Substitutions in a minibinder against a Caryophyllales SCP domain-containing protein

A tryptophan on a strand of the target, an SCP domain-containing protein from Caryophyllales, lay at the center of the modelled site. A 64-residue minibinder paired with its backbone and packed against its side chain. No binding was measured, and all structures and effects on binding were predictions from a model.

Target sequence: MASSKAKTITFSLLLVAAFATTISYASESRTYNAYTPSSSSSNYHPYYYFGGGATGSDKAAFMQVHNDARAAVGLPPFTWDDRLASFAQSWANQRIKDCRLVHSDGPYGENLFWGSGGYSAAFATKTWVEERRYYDLYTNSCANGMDCGHYTQIVWRKSTRLGCARVTCYNGAVFVTCNYDPPGNYIGTRPY

Starting binder sequence: MKKIVKKAIRLIKKEKNEKKAFDIFQYTLDELHEKGARIVFSLSSNPVSAKYLISVLKEIEKKL

Predicted structure:
Amino acid sequence: MASSKAKTITFSLLLVAAFATTISYASESRTYNAYTPSSSSSNYHPYYYFGGGATGSDKAAFMQVHNDARAAVGLPPFTWDDRLASFAQSWANQRIKDCRLVHSDGPYGENLFWGSGGYSAAFATKTWVEERRYYDLYTNSCANGMDCGHYTQIVWRKSTRLGCARVTCYNGAVFVTCNYDPPGNYIGTRPY
Amino acid sequence: MKKIVKKAIRLIKKEKNEKKAFDIFQYTLDELHEKGARIVFSLSSNPVSAKYLISVLKEIEKKL
């Protein structure tokens, strides 16, 4: 293998297509997953041991990143809703064999993510939140023809419940779906 | 991998059907994934146009 390193190219989307500029050399630095606690002092961050992996760990990561984004704009946090999470899990399970980005027919708001590798719940959610850099609340618009619709759903004031799922598809890609109730992103309405 | 992206852009430019344009786009992402690219893409409730898909592919091409 150039085995020595996999070249990772993270697509940066200026609209809906969220992305991560994956720094293949930064993957090698793995320290970008933020944090190697030294336990000898108060540098320890307990919420990091909830991130990634099992479904329960995914819930904590989904909730934290969503609710940090809402707090940043003065909104109350989402409440996790097991019915929404079960709906999301059922839809994600149906996608395992083809990994296609297809919206469900459910009555909820919905953000979808596809990644060509092992992406965490926190990473997927952060790519949605990062759309805020292109969003202008005053004009209620997204710069340069981009889509900020993942972000605006996350900070949708009237949405109060959240439920998500993350699956690894047969081809190794990751599919994430989050559902929001009541749904947001009504055309012409500011999210907050 | 750039040739794969350039071909996808040409095919999407000719395609009038939005669903078919999105299929071409998704197939292209699958092919890039098979060749070892690390790419992410998200879909919100907003409509996705061929013009947008092409802009996305151009950004991918730049980073390849």

The binder's only strand, Arg38 to Leu43, ran alongside target residues Leu112 to Ser116. Binder Leu29, His33 and Ile39 gathered around the tryptophan, Trp114, while the loop after the strand hydrogen-bonded to target His103, Asp147, His150 and Asn185. Each candidate was made from the current lead, initially the starting binder, and compared with it.

The first candidate combined Y52I and E59D in the binder's third helix and was computed to be strongly unfavorable. Tyr52 had only grazed target Leu13 and Gly145, and Glu59 had brushed target Leu14. The candidate could not be placed reliably on the target, and these light contacts did not reveal whether losing the aromatic ring or shortening the acid mattered more.

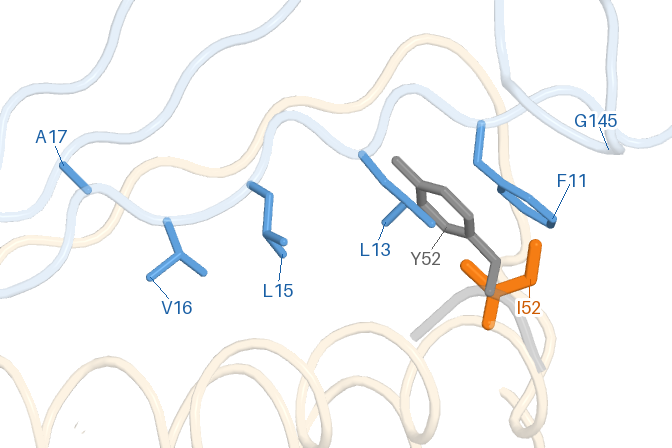
Y52I near target Phe11, Leu13 and Gly145, with the old side chain in gray, the new one in orange and target residues in blue. Each close-up shows one of several predicted models, with close polar atoms joined by dashes; the description keeps to bonds found in a majority of the models.

D30I, in the second helix, was computed to be highly unfavorable. Binder Asp30 had made marginal contact with target Trp114 and Asn171, and no dependable pose emerged with isoleucine. A branched hydrocarbon may have been a poor replacement for a carboxylate at this partly polar edge of the site.

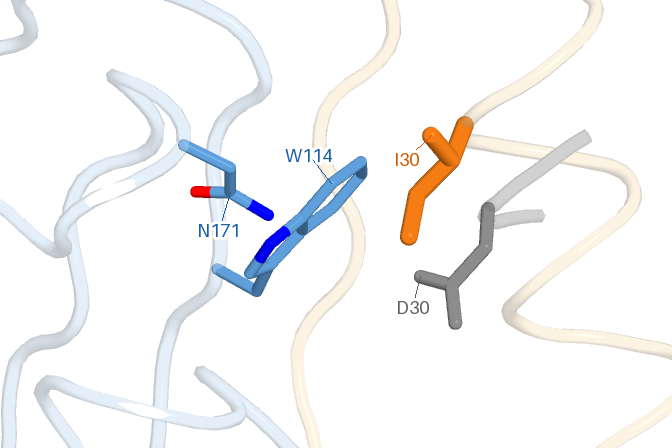
D30I beside target Trp114 and Asn171.

The substitution A37L was computed to be unfavorable by a wide margin. Binder Ala37, in the loop leading into the strand, had hydrogen-bonded through its backbone to target Ser116. Leucine can offer the same bond, so its added bulk was the likelier difficulty, although the candidate's placement was too uncertain to confirm this.

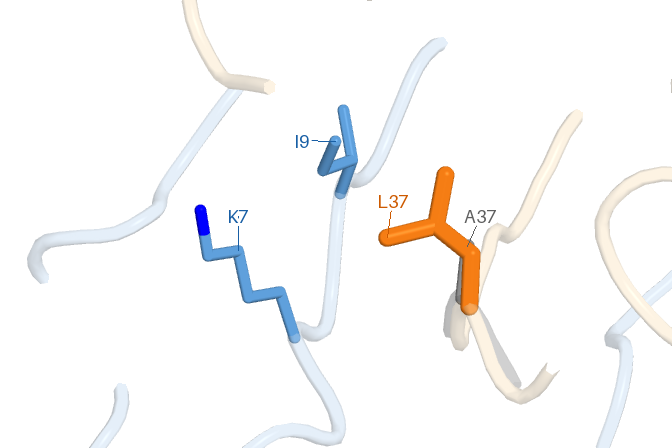
A37L with target Lys7 and Ile9.

Together, S42Y and E59W were computed to be strongly unfavorable. Ser42, on the binder strand, had hydrogen-bonded to target Trp128 and the backbone of Leu112 while resting against His150, whereas binder Glu59 had scarcely reached target Leu14. Both substitutions introduced large rings, and the complex was no longer well defined. The closely engaged serine seemed the more sensitive position, but this pair could not establish that.

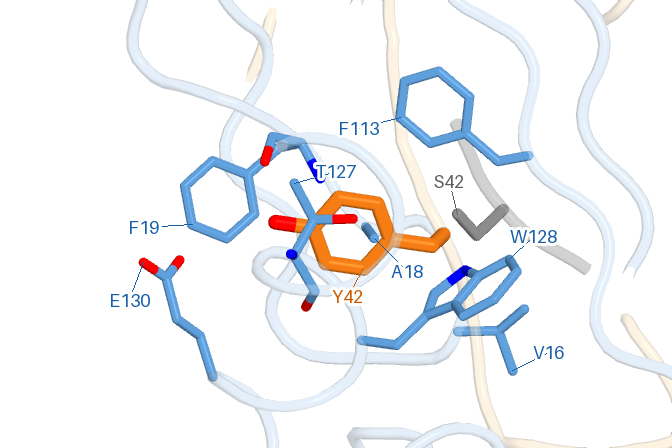
S42Y laid onto the current lead's pose, near target Phe113, Thr127 and Trp128.

At the start of the binder strand, R38I was computed to be very unfavorable. Arg38 had lain against target Thr8 and shared a backbone hydrogen bond with Ile9. Isoleucine generally suits strands, yet it gave no trustworthy pose, suggesting that the length or charge of arginine counted for more here than strand preference.

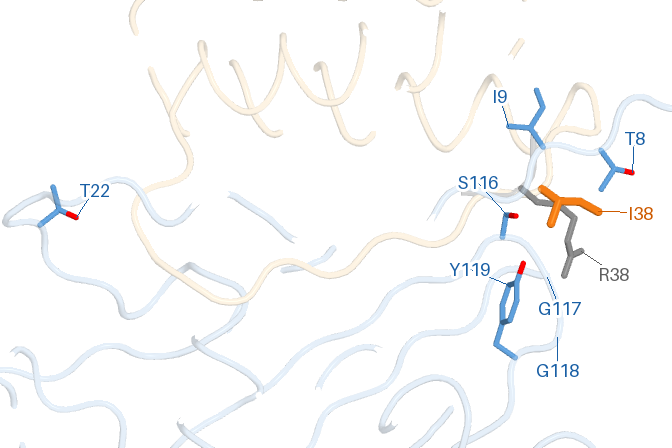
R38I among target Thr8, Ile9, Ser116 and Tyr119.

Replacing the binder's last residue, L64S, was computed to be sharply unfavorable. Leu64 had held no persistent contact with the target, so the interface did not explain why the candidate lacked a reliable pose. The leucine may have supported the binder's own packing in a way that a small polar residue could not.

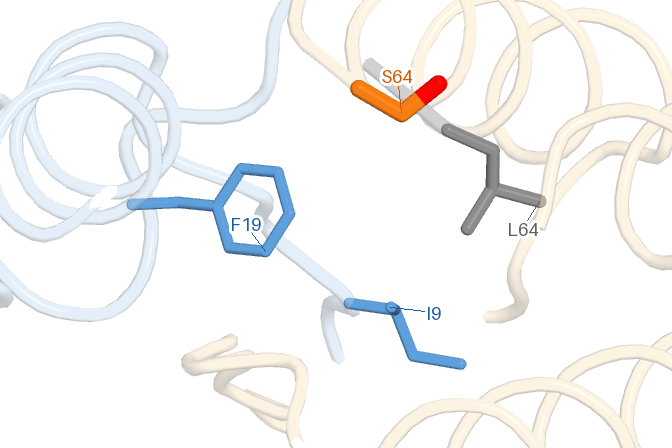
L64S with target Ile9 and Phe19.

The next candidate carried S42Y alone and was computed to be strongly unfavorable. Its placement was again uncertain, showing that the tyrosine was sufficient for this effect without E59W. Serine holds its hydroxyl close to the main chain, where it had reached target Trp128 and the Leu112 backbone. Tyrosine probably could neither reproduce those bonds nor fit beside target His150.

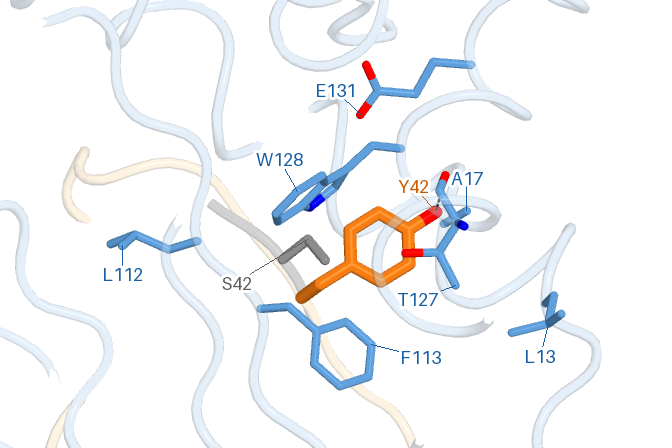
S42Y near target Leu112, Phe113, Thr127 and Trp128.

E59K, a charge reversal in the third helix, was computed to be favorable, and this candidate became the current lead. Binder residue 59 exchanged a glancing contact with target Leu14 for one with Met146, and the binder shifted on the target. A positive charge may have suited the neighborhood of target Asp147, but no salt bridge appeared, and the contacts alone did not account for the gain.

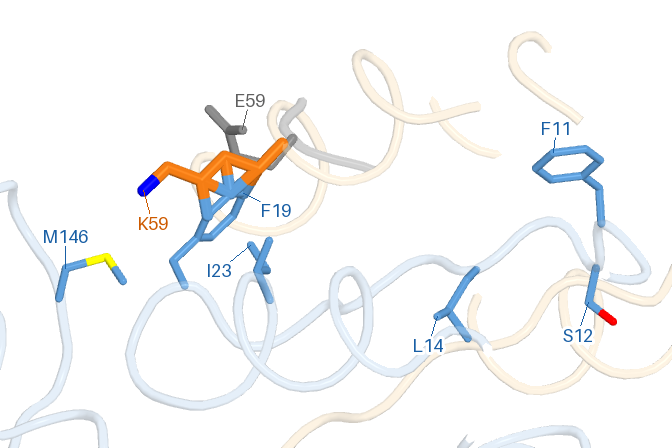
E59K with target Phe11, Leu14 and Met146.

Within the binder strand, I39V was computed to be favorable and was carried forward with E59K. Valine, shorter by one carbon, gave up the contact that Ile39 had made with target Leu15 but kept the packing against Trp114 and the backbone hydrogen bonds to Ser116. As the pose adjusted, binder His33 gained packing against target Asn171, and binder Arg38 against target Tyr119. The smaller branched side chain may have let this end of the interface settle more closely.

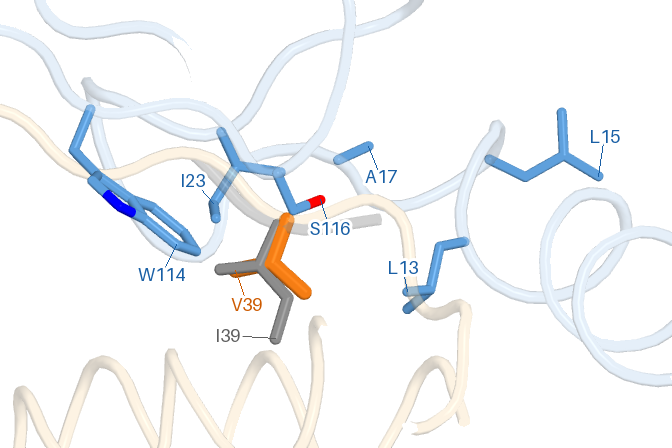
I39V beside target Leu15, Trp114 and Ser116.

Farther along the strand, F41L was computed to be highly unfavorable. Binder Phe41 had rested on target Leu101 and paired with the backbone of Trp114. Leucine preserved the hydrophobic character but yielded no credible pose, which suggested a need for the reach or flat face of the ring.

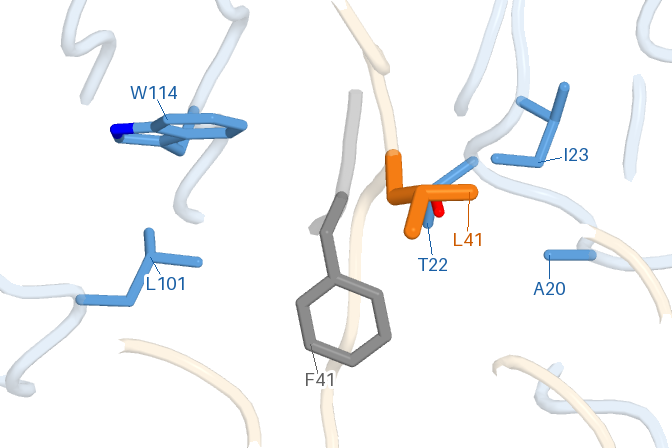
F41L laid onto the current lead's pose, near target Leu101 and Trp114.

The pair Y27E and K63N was computed to be favorable, and both substitutions entered the current lead. In the second helix, binder Glu27 touched target Arg100 only lightly, as Tyr27 had. In the third, binder Asn63 grazed target Leu13, whereas Lys63 had grazed Leu15, Ala17 and Phe19. The binder moved, and its Arg38 lost the packing against target Tyr119. Attraction between the new glutamate and target Arg100 was plausible, but neither substitution could be credited separately.

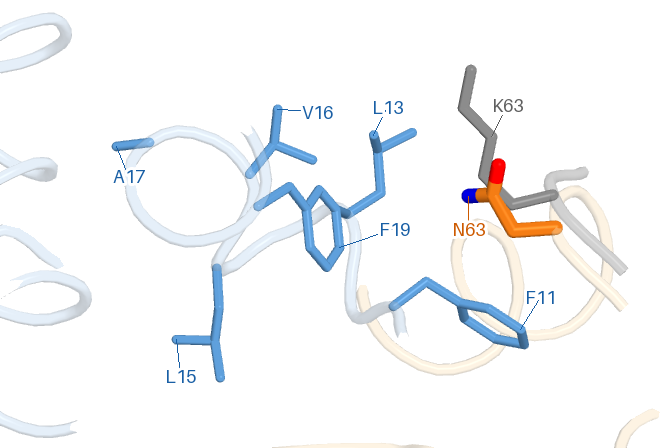
K63N with target Leu13, Leu15, Ala17 and Phe19.

I60M, in the third helix, was computed to be roughly neutral and was not retained. Binder Ile60 had no lasting target contact in the current lead, while the longer, more flexible methionine reached target Phe11 in a shifted pose. This added hydrophobic contact brought no clear predicted benefit.

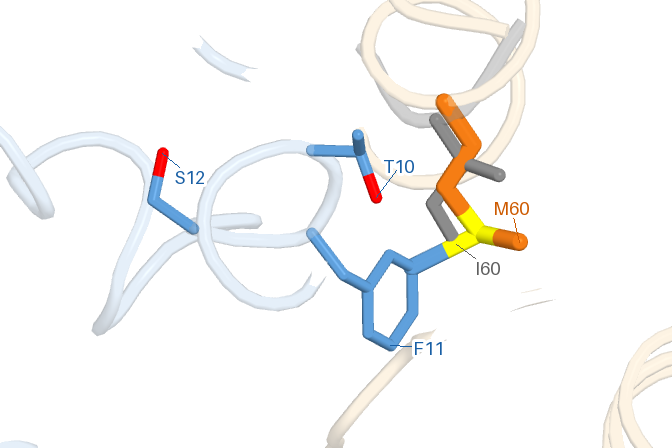
I60M near target Thr10, Phe11 and Ser12.

Combining H33Y with A37L was computed to be strongly unfavorable. His33, in the binder's second helix, had nestled among target Trp114, Ser116, Asn171 and Ala173, hydrogen-bonding to the backbones of Ser116 and Asn171. Binder Ala37 had also bonded to target Ser116. Tyrosine lacks the ring nitrogens of histidine and might have disrupted this arrangement. However, the new pose was unreliable and A37L had already fared poorly alone, so the effect of H33Y remained unresolved.

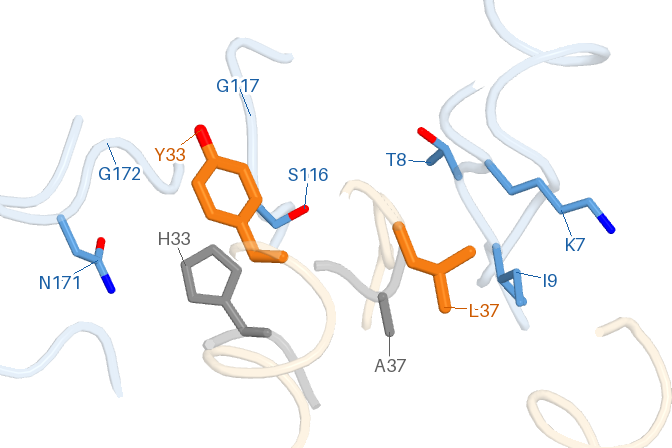
H33Y and A37L with target Thr8, Ser116, Asn171 and Gly172.

A candidate with V40K and L43Y, both on the binder strand, was computed to be very unfavorable. Val40 had packed against target Leu15, Phe113, Gly115 and Tyr119, and Leu43 against target Leu101, His103 and Leu112. No well-defined complex was obtained. Placing a charge on the largely nonpolar first patch, crowding the second with a ring, or both could have been responsible.

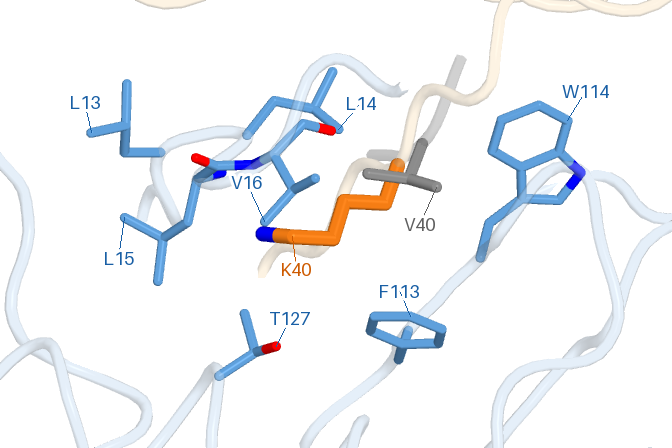
V40K near target Leu15, Phe113 and Thr127.

Made alone on the current lead, A37L was once more computed to be strongly unfavorable. This time the pose could be interpreted: binder Leu37 kept the backbone bond to target Ser116 and met Leu15. The binder shifted so that its Phe22 reached target Leu101 while its His33 lost contact with target Ala173. The larger residue may have gained these contacts at the cost of a better overall fit.

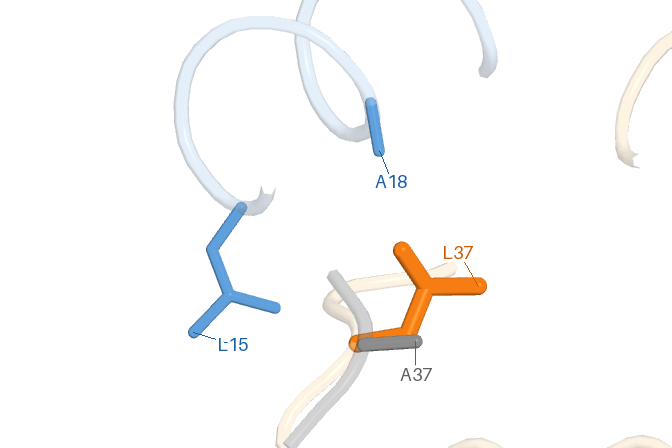
A37L near target Leu15 and Ala18, with the previous binder laid onto the new pose.

L43Y with K59I was computed to be unfavorable by a large margin. Binder Tyr43 retained the leucine's packing against target Leu101, His103 and Leu112, along with its backbone bonds to Leu112 and His150. The pose nevertheless moved, binder Ser45 lost its hydrogen bond to target Asn185, and Ile59 lacked the lysine's light contact with target Met146. The tyrosine may have displaced the adjoining loop, but removal of the lysine could also have contributed.

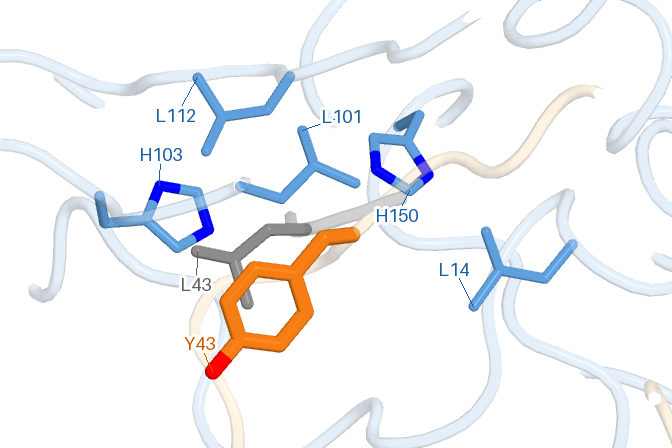
L43Y among target Leu101, His103, Leu112 and His150.

V40Y was computed to be about neutral, leaving the current lead unchanged. On the binder strand, tyrosine kept the valine's contacts with target Phe113 and Tyr119 and traded Leu15 and Gly115 for Ser12, Leu13, Phe123 and Thr127. In the altered pose, binder Val56 met target Leu13, while binder His33 drew away from target Ala173. The patch apparently had room for a ring, with the gains and losses roughly cancelling.

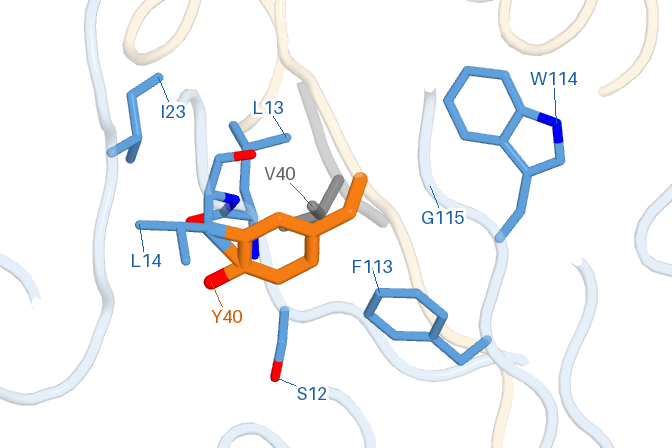
V40Y near target Ser12, Leu13, Phe113 and Gly115, with the previous binder laid onto the new pose.

The best design overall carried Y27E, I39V, E59K and K63N. It was computed to be far more favorable than the starting binder, and its interface was predicted with confidence.

Final binder sequence: MKKIVKKAIRLIKKEKNEKKAFDIFQETLDELHEKGARVVFSLSSNPVSAKYLISVLKKIEKNL

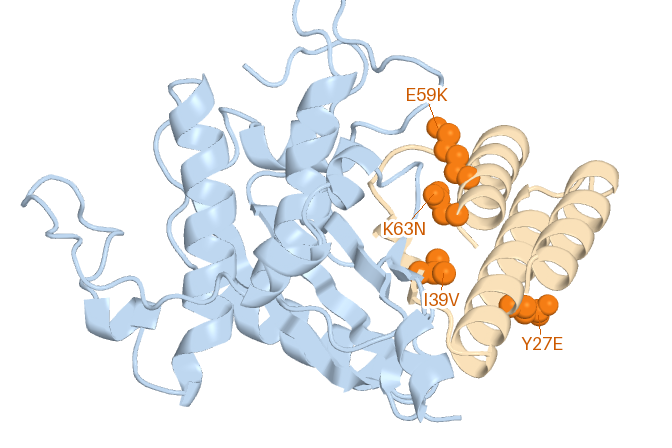
The whole final complex, with the target in pale blue, the binder in pale orange and the side chains that differ from the start as orange spheres.

Overall, the predictions favored a binder strand paired with the backbone of target Leu112, Trp114 and Ser116. On that strand they favored arginine over isoleucine at position 38, valine over isoleucine at 39 and phenylalanine over leucine at 41, with a small serine at 42 to bond with target Trp128. Position 40 accepted valine or tyrosine against target Phe113 and Tyr119, and leucine at 43 suited the patch formed by target Leu101, His103 and Leu112. In the final model, binder Leu29 and His33 covered target Trp114, Gln26 and a salt bridge from Asp30 engaged target Arg100, and the small polar residues Ser44 to Asn46 bonded to target His103, Asp147, His150 and Asn185.

At the binder's periphery, the predictions favored Lys59 and the pairing of Glu27 with Asn63. They disfavored the bulk of leucine at 37 and tyrosine at 42, as well as isoleucine at 30 and serine at 64, so sparse contact with the target did not make a position safe to change. Tyrosine at 33 or 43, lysine at 40 and isoleucine at 52 appeared only in unfavorable pairs, and the case for avoiding each was correspondingly less certain.